Client: The site on this ferric uptake regulator, a Fur family protein, mixes charged side chains and exposed loop backbone with a few nonpolar patches. How can a nanobody satisfy the polar groups while covering the greasy ones?

The target is: MKKAFAISKLRELGYKITPQREYVLDLFLNSKEHPSAEALYGMVKERFPYISLSTVYNTLNTLVDIGLAKTIYLEDKTYFDPNMEPHSHFVCEHCGSIYDMEPVSIDLSSVKNDNIARTTSVEVFLYGVCKNCINVKAN

The starting nanobody is: DVQLVESGGGLVQPGGSLRLSCAASESIIGHYPMAWYRQGPGEQRELVAVINIKDKTYYADSVKGRFTISRDNAKNMVYLLMSNLRPEDTAVYYCNRIRGGPWGQGTQVTVSS

Modelled complex:
């Protein structure tokens, strides 16, 4: 469903849907994780050894441009999020996994800063220890 | 899906050492947090060591100070160096991503006096 819609939108914009690009879409749009372009590229290369990182990046950025993905910039790395429903994120400080969670609302009525004319978006990230990592500790 | 193949297990005496290896079928080791798990007889699989994408490492209390997780991104390998082994470390050891997919066959470690 998401893949078919994404392919249709990309074709309307004049993109050629090669087998490599279709595989990128399949892996990304079905992901429950927030992959980097590099991580996704590593997975795609096993099946399509000649694919470039540029092709993966361009495919993902095109999805962002057409509203089928979002970026998460975290600790100087870009992650891609296929989930376009309203939600927030939890980041595990141990393993670094990024989890989707229910949206967290922030009351902006008390926000005061002389440099702000208007606010157009709010991003919420919770940091902590995930349940997978609760029983492990740093050396 | 990424295929993971564990190796390096065996029979060892208490106090001994082993180095487990995990080979990935794809160039993904440096781009995902990786972990070693173990499953003893009649037990649930438990997480024993984690290495995140920034090379920070975390260990279960039962293995802390005795086990070391590491990786070689160029070779697509994750390692678990186990030292001062105890009978309670007897288990099948598995590697995977923290939120990973199918498990490999694992590698048996048996520590017996």

Consultant: Its CDR1 lies against a target helix, while CDR2 and CDR3 mostly meet loops and strands. All structures and binding effects here are computed predictions, not measurements. Numbering is sequential along each chain rather than by an antibody scheme, and each mutant is compared with the parent sequence, the best design so far.

Client: What happens with isoleucine 28 to asparagine, tyrosine 32 to asparagine and valine 50 to isoleucine?

Consultant: That mutant is a poorer predicted binder. In the parent, Ile28 and Tyr32 cover the target helix around Met43, and Val50 touches target Cys95. Asparagines may suit that nonpolar helix face badly, but the mutant cannot be placed reliably.

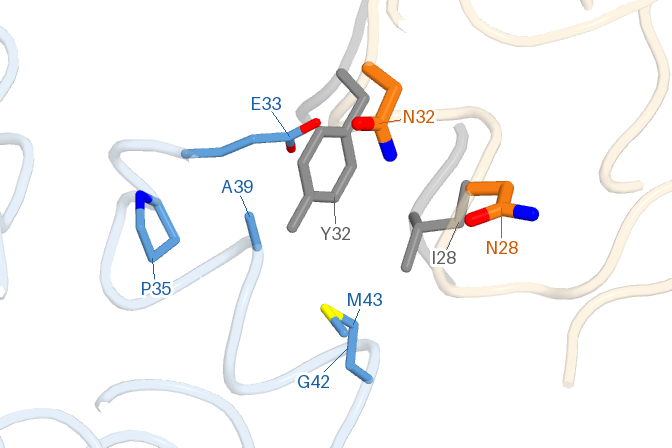
Isoleucine 28 and tyrosine 32 to asparagine, old side chains gray and new orange, with target Ala39, Gly42 and Met43 in blue. Only one of the repeated predictions is pictured each time, with dashes for its possible hydrogen bonds; the description keeps to bonds found in a majority of the models.

Client: And threonine 57 to isoleucine, tyrosine 58 to isoleucine and arginine 99 to phenylalanine?

Consultant: These are expected to reduce affinity. The parent's Thr57 only grazes the target, but Tyr58 hydrogen-bonds to the backbone of target Glu93, and Arg99 to that of target Lys32 and Ile98. The new side chains cannot make such bonds, though their actual placement is uncertain.

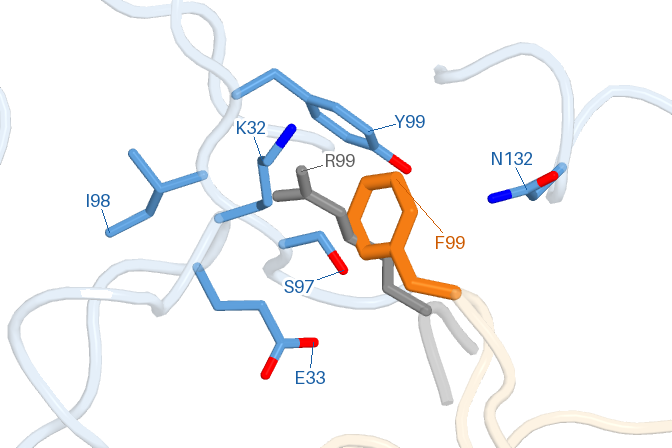
Arginine 99 to phenylalanine, overlaid on the parent's pose, near target Lys32, Glu33 and Tyr99.

Client: What about glutamate 26 to alanine?

Consultant: This is a better predicted binder and becomes the parent sequence. Glu26 lies against target Met43 and Glu46; alanine hardly reaches them, and binder Val2 now meets Met43. Removing a negative charge beside Glu46 plausibly relieves repulsion.

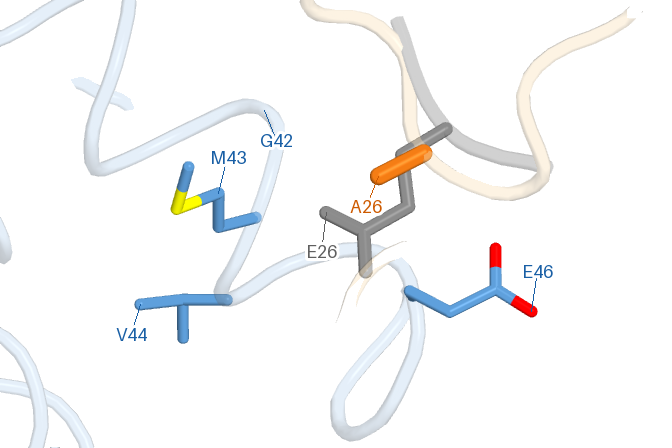
Glutamate 26 to alanine, beside target Met43 and Glu46.

Client: How about valine 50 to leucine with tyrosine 58 to phenylalanine?

Consultant: The pair is expected to enhance affinity, and both are kept. The longer leucine reaches target His94 as well as Cys95. Phe58 retains tyrosine's packing against target His94 and Val136 through Ala138, where the hydroxyl makes no hydrogen bond in this parent. Fuller nonpolar coverage may outweigh a lost contact between binder Tyr32 and target Glu33.

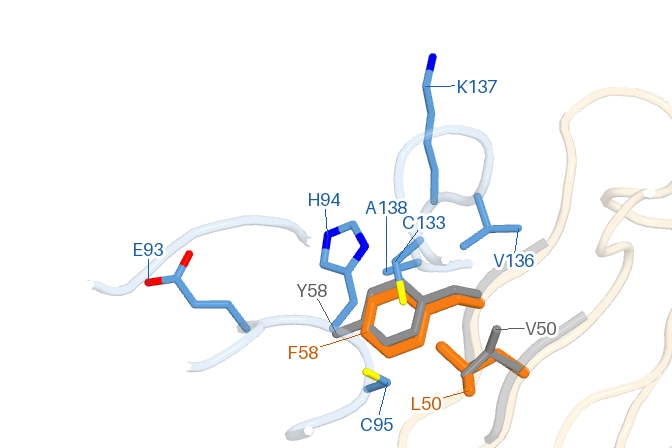
Valine 50 to leucine and tyrosine 58 to phenylalanine, near target His94, Cys95 and Val136.

Client: Proline 33 to leucine, tyrosine 59 to phenylalanine and arginine 99 to glutamine?

Consultant: By the model, this mutant is far less likely to bind. It has no dependable pose. The parent's Pro33 rests on target Cys95, and Tyr59 on target Asn139. Losing proline's rigidity or arginine's reach and charge could be responsible.

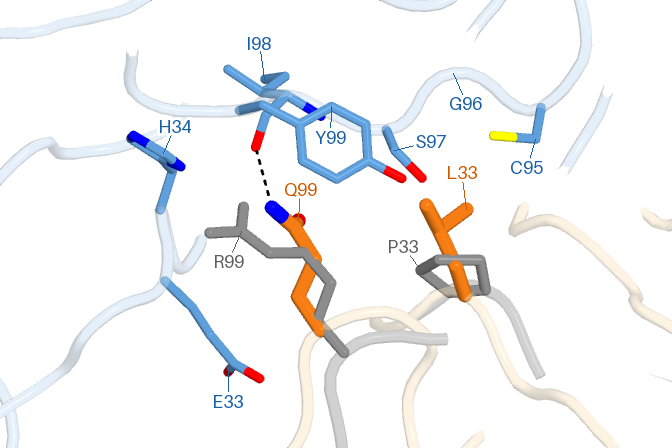
Arginine 99 to glutamine and proline 33 to leucine, near target Glu33, Cys95 and Tyr99.

Client: What does tyrosine 59 to phenylalanine do alone?

Consultant: Predicted affinity is about unchanged, so the parent stays. Either ring touches target Asn139, and the hydrogen bond to target Lys137 runs between backbones, needing no hydroxyl. That points to position 33 or 99 for the previous loss.

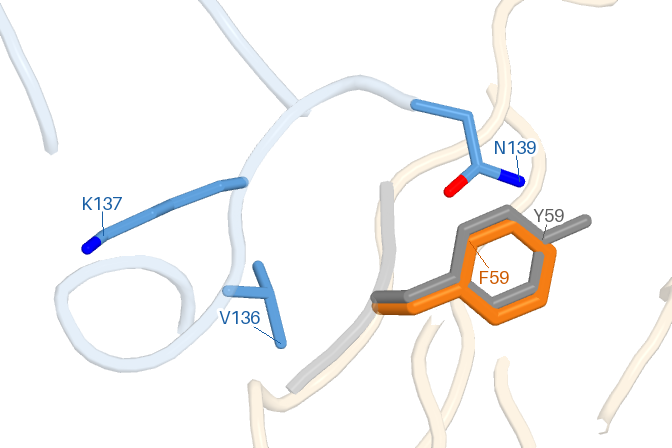
Tyrosine 59 to phenylalanine, beside target Lys137 and Asn139.

Client: And leucine 50 to tyrosine, tyrosine 59 to isoleucine and arginine 99 to lysine?

Consultant: The result is a far poorer predicted binder, with no trustworthy geometry. Tyrosine might crowd target His94 and Cys95, and lysine keeps the charge but lacks arginine's broad array of hydrogen-bond donors. Both explanations are conjecture.

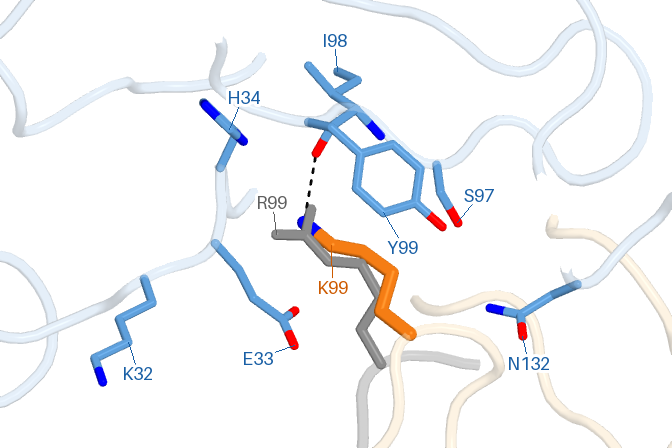
Arginine 99 to lysine, near target Lys32, Glu33 and Ile98.

Client: What of isoleucine 28 to proline with phenylalanine 58 to serine?

Consultant: It is expected to be a much weaker binder. Ser58 hydrogen-bonds to target His94 and still touches Val136, but gives up the ring's packing against Lys137 and Ala138. Pro28 meets target Gly42 instead of Met43, and binder Val2, Ser25 and Tyr32 lose helix contacts. Gains elsewhere apparently cannot repay the loss of packing on both patches.

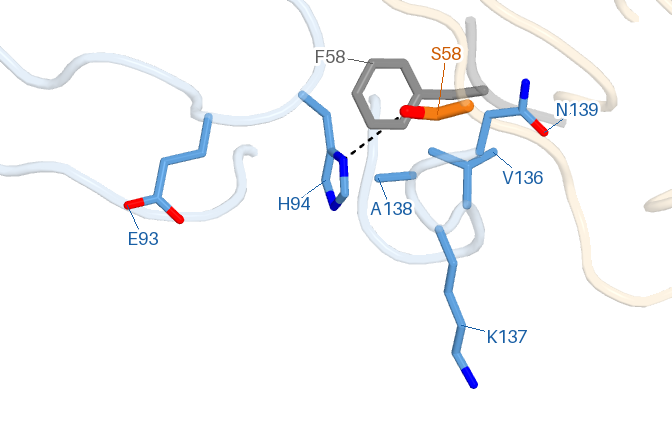
Phenylalanine 58 to serine, near target His94, Val136 and Ala138.

Client: Isoleucine 53 to valine?

Consultant: The mutant is about as likely to bind, by the model, and the parent stands. Ile53 touches target Lys77, whereas valine only brushes target Tyr79, suggesting that the extra methyl group contributes little.

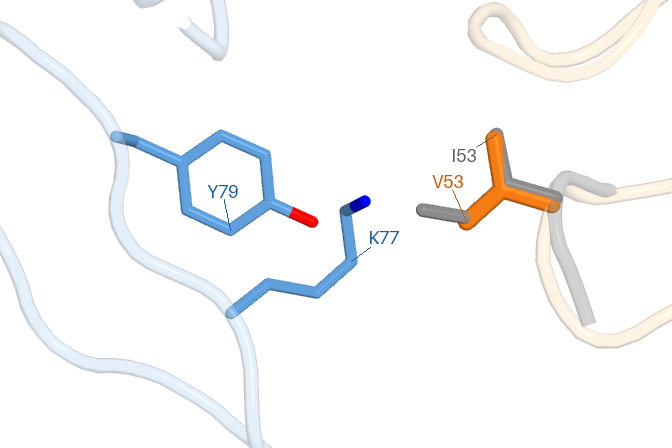
Isoleucine 53 to valine, beside target Lys77 and Tyr79.

Client: How do alanine 26 to glutamate and leucine 50 to valine fare?

Consultant: Together these reversions are expected to reduce affinity. Val50 loses target His94, while Glu26 puts a carboxylate back beside target Glu46. Binder Ser25 loses its hydrogen bond to Glu46, and Val2 leaves target Met43. Either change could contribute.

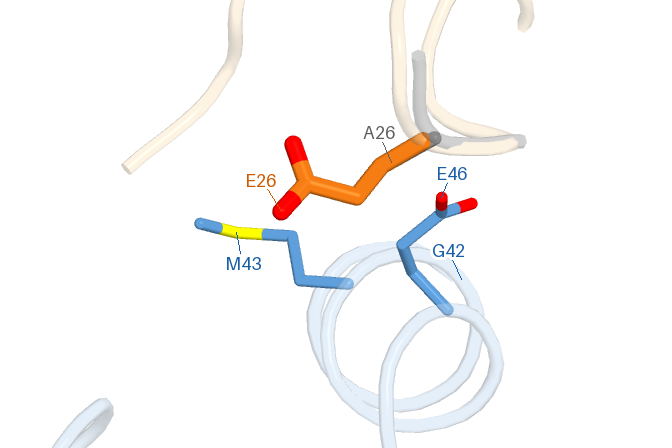
Alanine 26 to glutamate, beside target Met43 and Glu46.

Client: Consider histidine 31 to phenylalanine, lysine 54 to arginine and arginine 99 to serine.

Consultant: That gives a poorer predicted binder. Phe31 retains the contacts with target Glu38 and Ala39, and Arg54 keeps the salt bridge to target Glu75. Ser99 hydrogen-bonds to target Glu33, but loses arginine's backbone bonds and its packing against target Tyr99, which seems the likeliest cost.

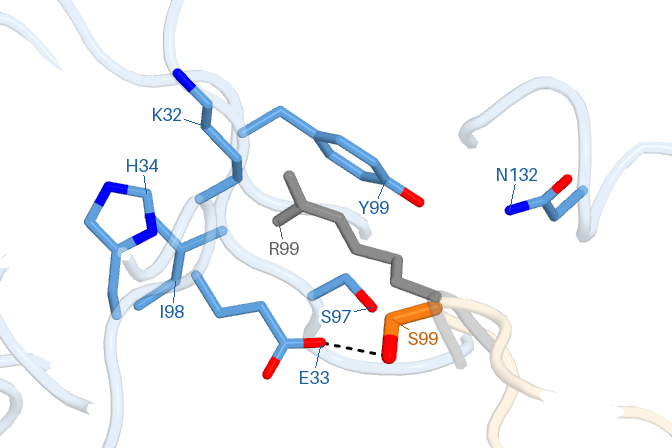
Arginine 99 to serine, near target Lys32, Glu33 and Tyr99.

Client: And isoleucine 28 to tyrosine, asparagine 52 to arginine and arginine 99 to leucine?

Consultant: Binding is less likely, by the model. Tyr28 still covers target Met43. Arg52 trades a backbone bond at target His94 for one at Glu93 and a salt bridge to Glu75. Leu99 lies against target Ser97 and Tyr99 without arginine's hydrogen bonds. That loss may matter, as may contacts lost by binder Val2, Ser25 and Ile53.

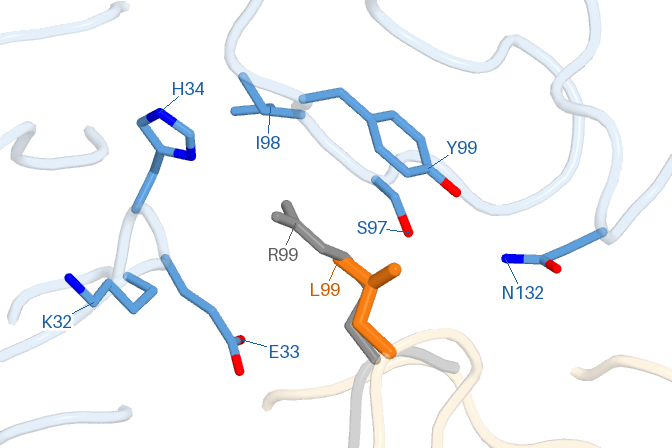
Arginine 99 to leucine, near target Ser97, Ile98 and Tyr99.

Client: What about histidine 31 to phenylalanine with leucine 50 to valine?

Consultant: A weaker binder is expected. Either ring at 31 touches target Glu38 and Ala39, but valine again falls short of target His94. The contacts implicate position 50, without clearing Phe31.

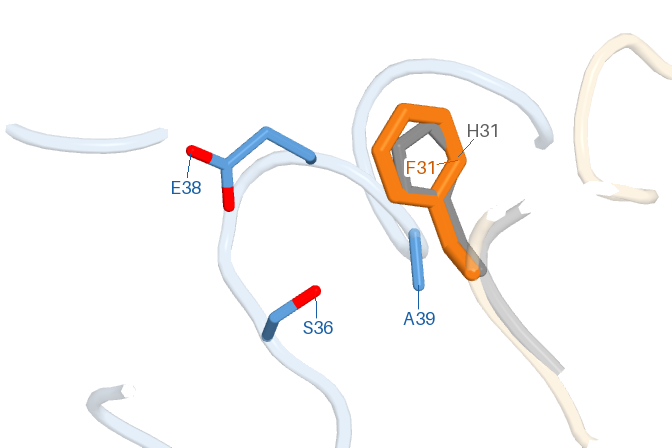
Histidine 31 to phenylalanine, beside target Glu38 and Ala39.

Client: Tyrosine 32 to leucine, phenylalanine 58 to tyrosine and arginine 99 to tyrosine?

Consultant: These are expected to reduce affinity sharply. Leu32 keeps target Ala39 but loses Met43, which binder Val2 also leaves. Tyr58 packs as phenylalanine does. The binder's new Tyr99 bonds to the backbone of target Lys32 but not target Ile98. Thinner helix coverage and the broken link between those backbones may both contribute.

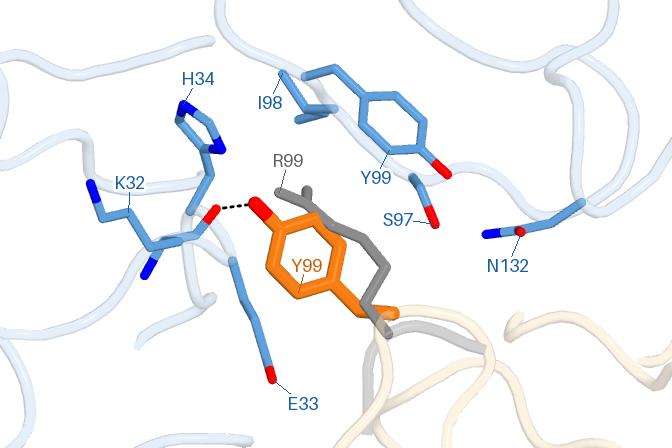
Arginine 99 to tyrosine, near target Lys32, Glu33 and Ile98.

Client: How about isoleucine 53 to valine, lysine 54 to tryptophan and tyrosine 59 to phenylalanine?

Consultant: This is expected to be a stronger binder, and all three changes carry forward. In place of lysine's salt bridge to target Glu75, Trp54 spreads across target Leu74, Glu75, Lys77 and Gly96 and hydrogen-bonds to Asp76. Val53 and Phe59 preserve existing contacts, and binder Ile98 gains a backbone hydrogen bond to target Asn132. Since the changes at 53 and 59 are each neutral alone, the broad indole ring is the probable cause.

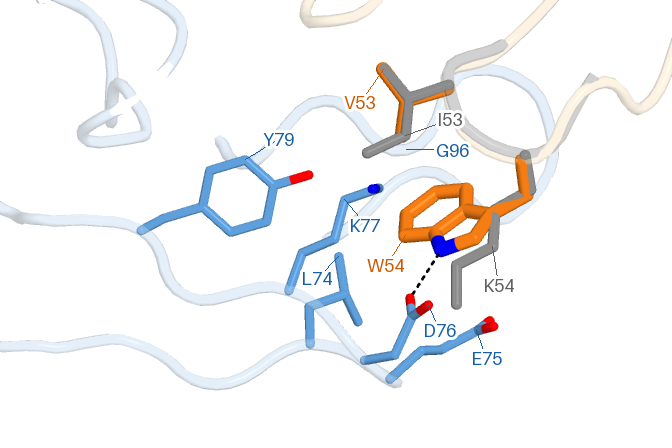
Lysine 54 to tryptophan and isoleucine 53 to valine, near target Leu74, Glu75, Asp76 and Lys77.

Client: And leucine 50 to asparagine?

Consultant: That change alone makes a far poorer predicted binder. Asparagine scarcely reaches target His94 and Cys95, Trp54 loses target Lys77, and the bond to target Asn132 disappears. An amide of roughly leucine's size apparently cannot replace its nonpolar packing.

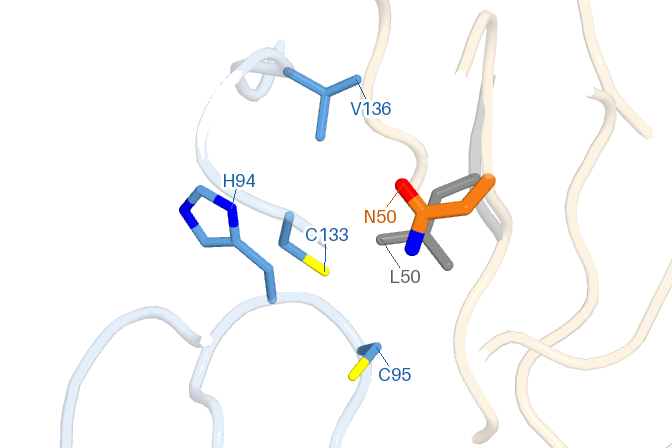
Leucine 50 to asparagine, near target His94, Cys95 and Val136.

Client: What of leucine 50 to valine with phenylalanine 59 to tyrosine?

Consultant: This mutant is less likely to bind, by the model. Tyr59 makes the same contacts as phenylalanine, while Val50 loses target His94 and binder Ile98 loses its bond to target Asn132. Given the earlier neutral exchange at 59, the shorter valine is probably responsible.

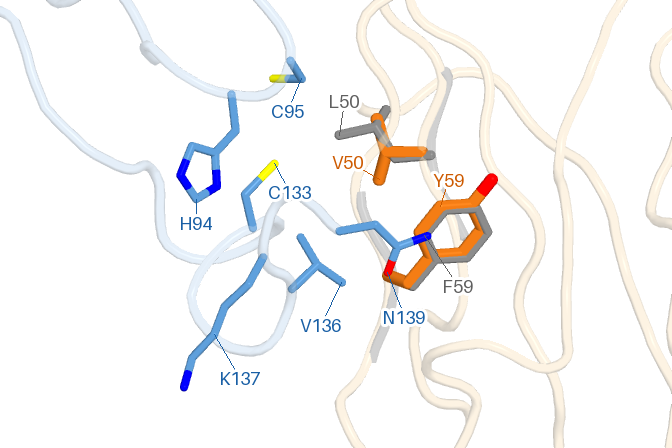
Phenylalanine 59 to tyrosine and leucine 50 to valine, near target His94, Cys95 and Asn139.

Client: Which design is best overall?

Consultant: The one carrying Ala26, Leu50, Val53, Trp54, Phe58 and Phe59. It is a far better predicted binder than the start, with a confidently modelled interface.

Its sequence is: DVQLVESGGGLVQPGGSLRLSCAASASIIGHYPMAWYRQGPGEQRELVALINVWDKTFFADSVKGRFTISRDNAKNMVYLLMSNLRPEDTAVYYCNRIRGGPWGQGTQVTVSS

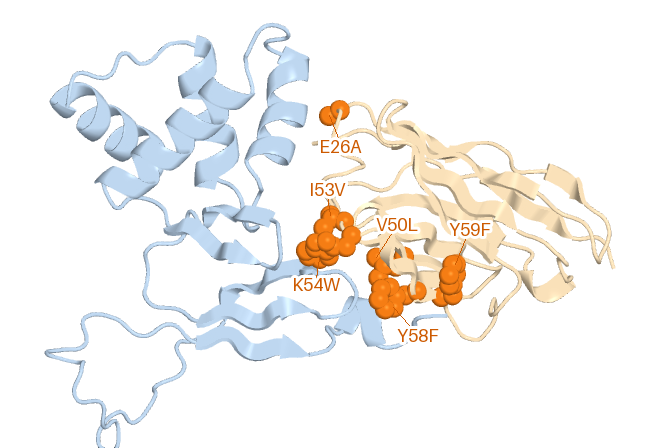
The final complex, target pale blue and binder pale orange, with side chains that differ from the start as orange spheres.

Client: So what does this target want from a binder?

Consultant: The predictions favor nonpolar coverage of target His94, Cys95 and Val136. The clearest preference is leucine at binder position 50, where valine seems too short and asparagine too polar, alongside an aromatic ring at 58. They also favor tryptophan at 54 against target Leu74 through Lys77, and alanine over glutamate at 26, near target Glu46. Position 53 accepts isoleucine or valine, and 59 accepts tyrosine or phenylalanine.

They further favor keeping Ile28 and Tyr32 over target Met43, and Arg99 bonded to the backbone of target Lys32 and Ile98. Every mutant replacing one of these is a poorer predicted binder, although each carries other changes too. By the model, the things to avoid are small polar side chains on the nonpolar patches, an acid beside target Glu46, and trading away arginine's backbone hydrogen bonds.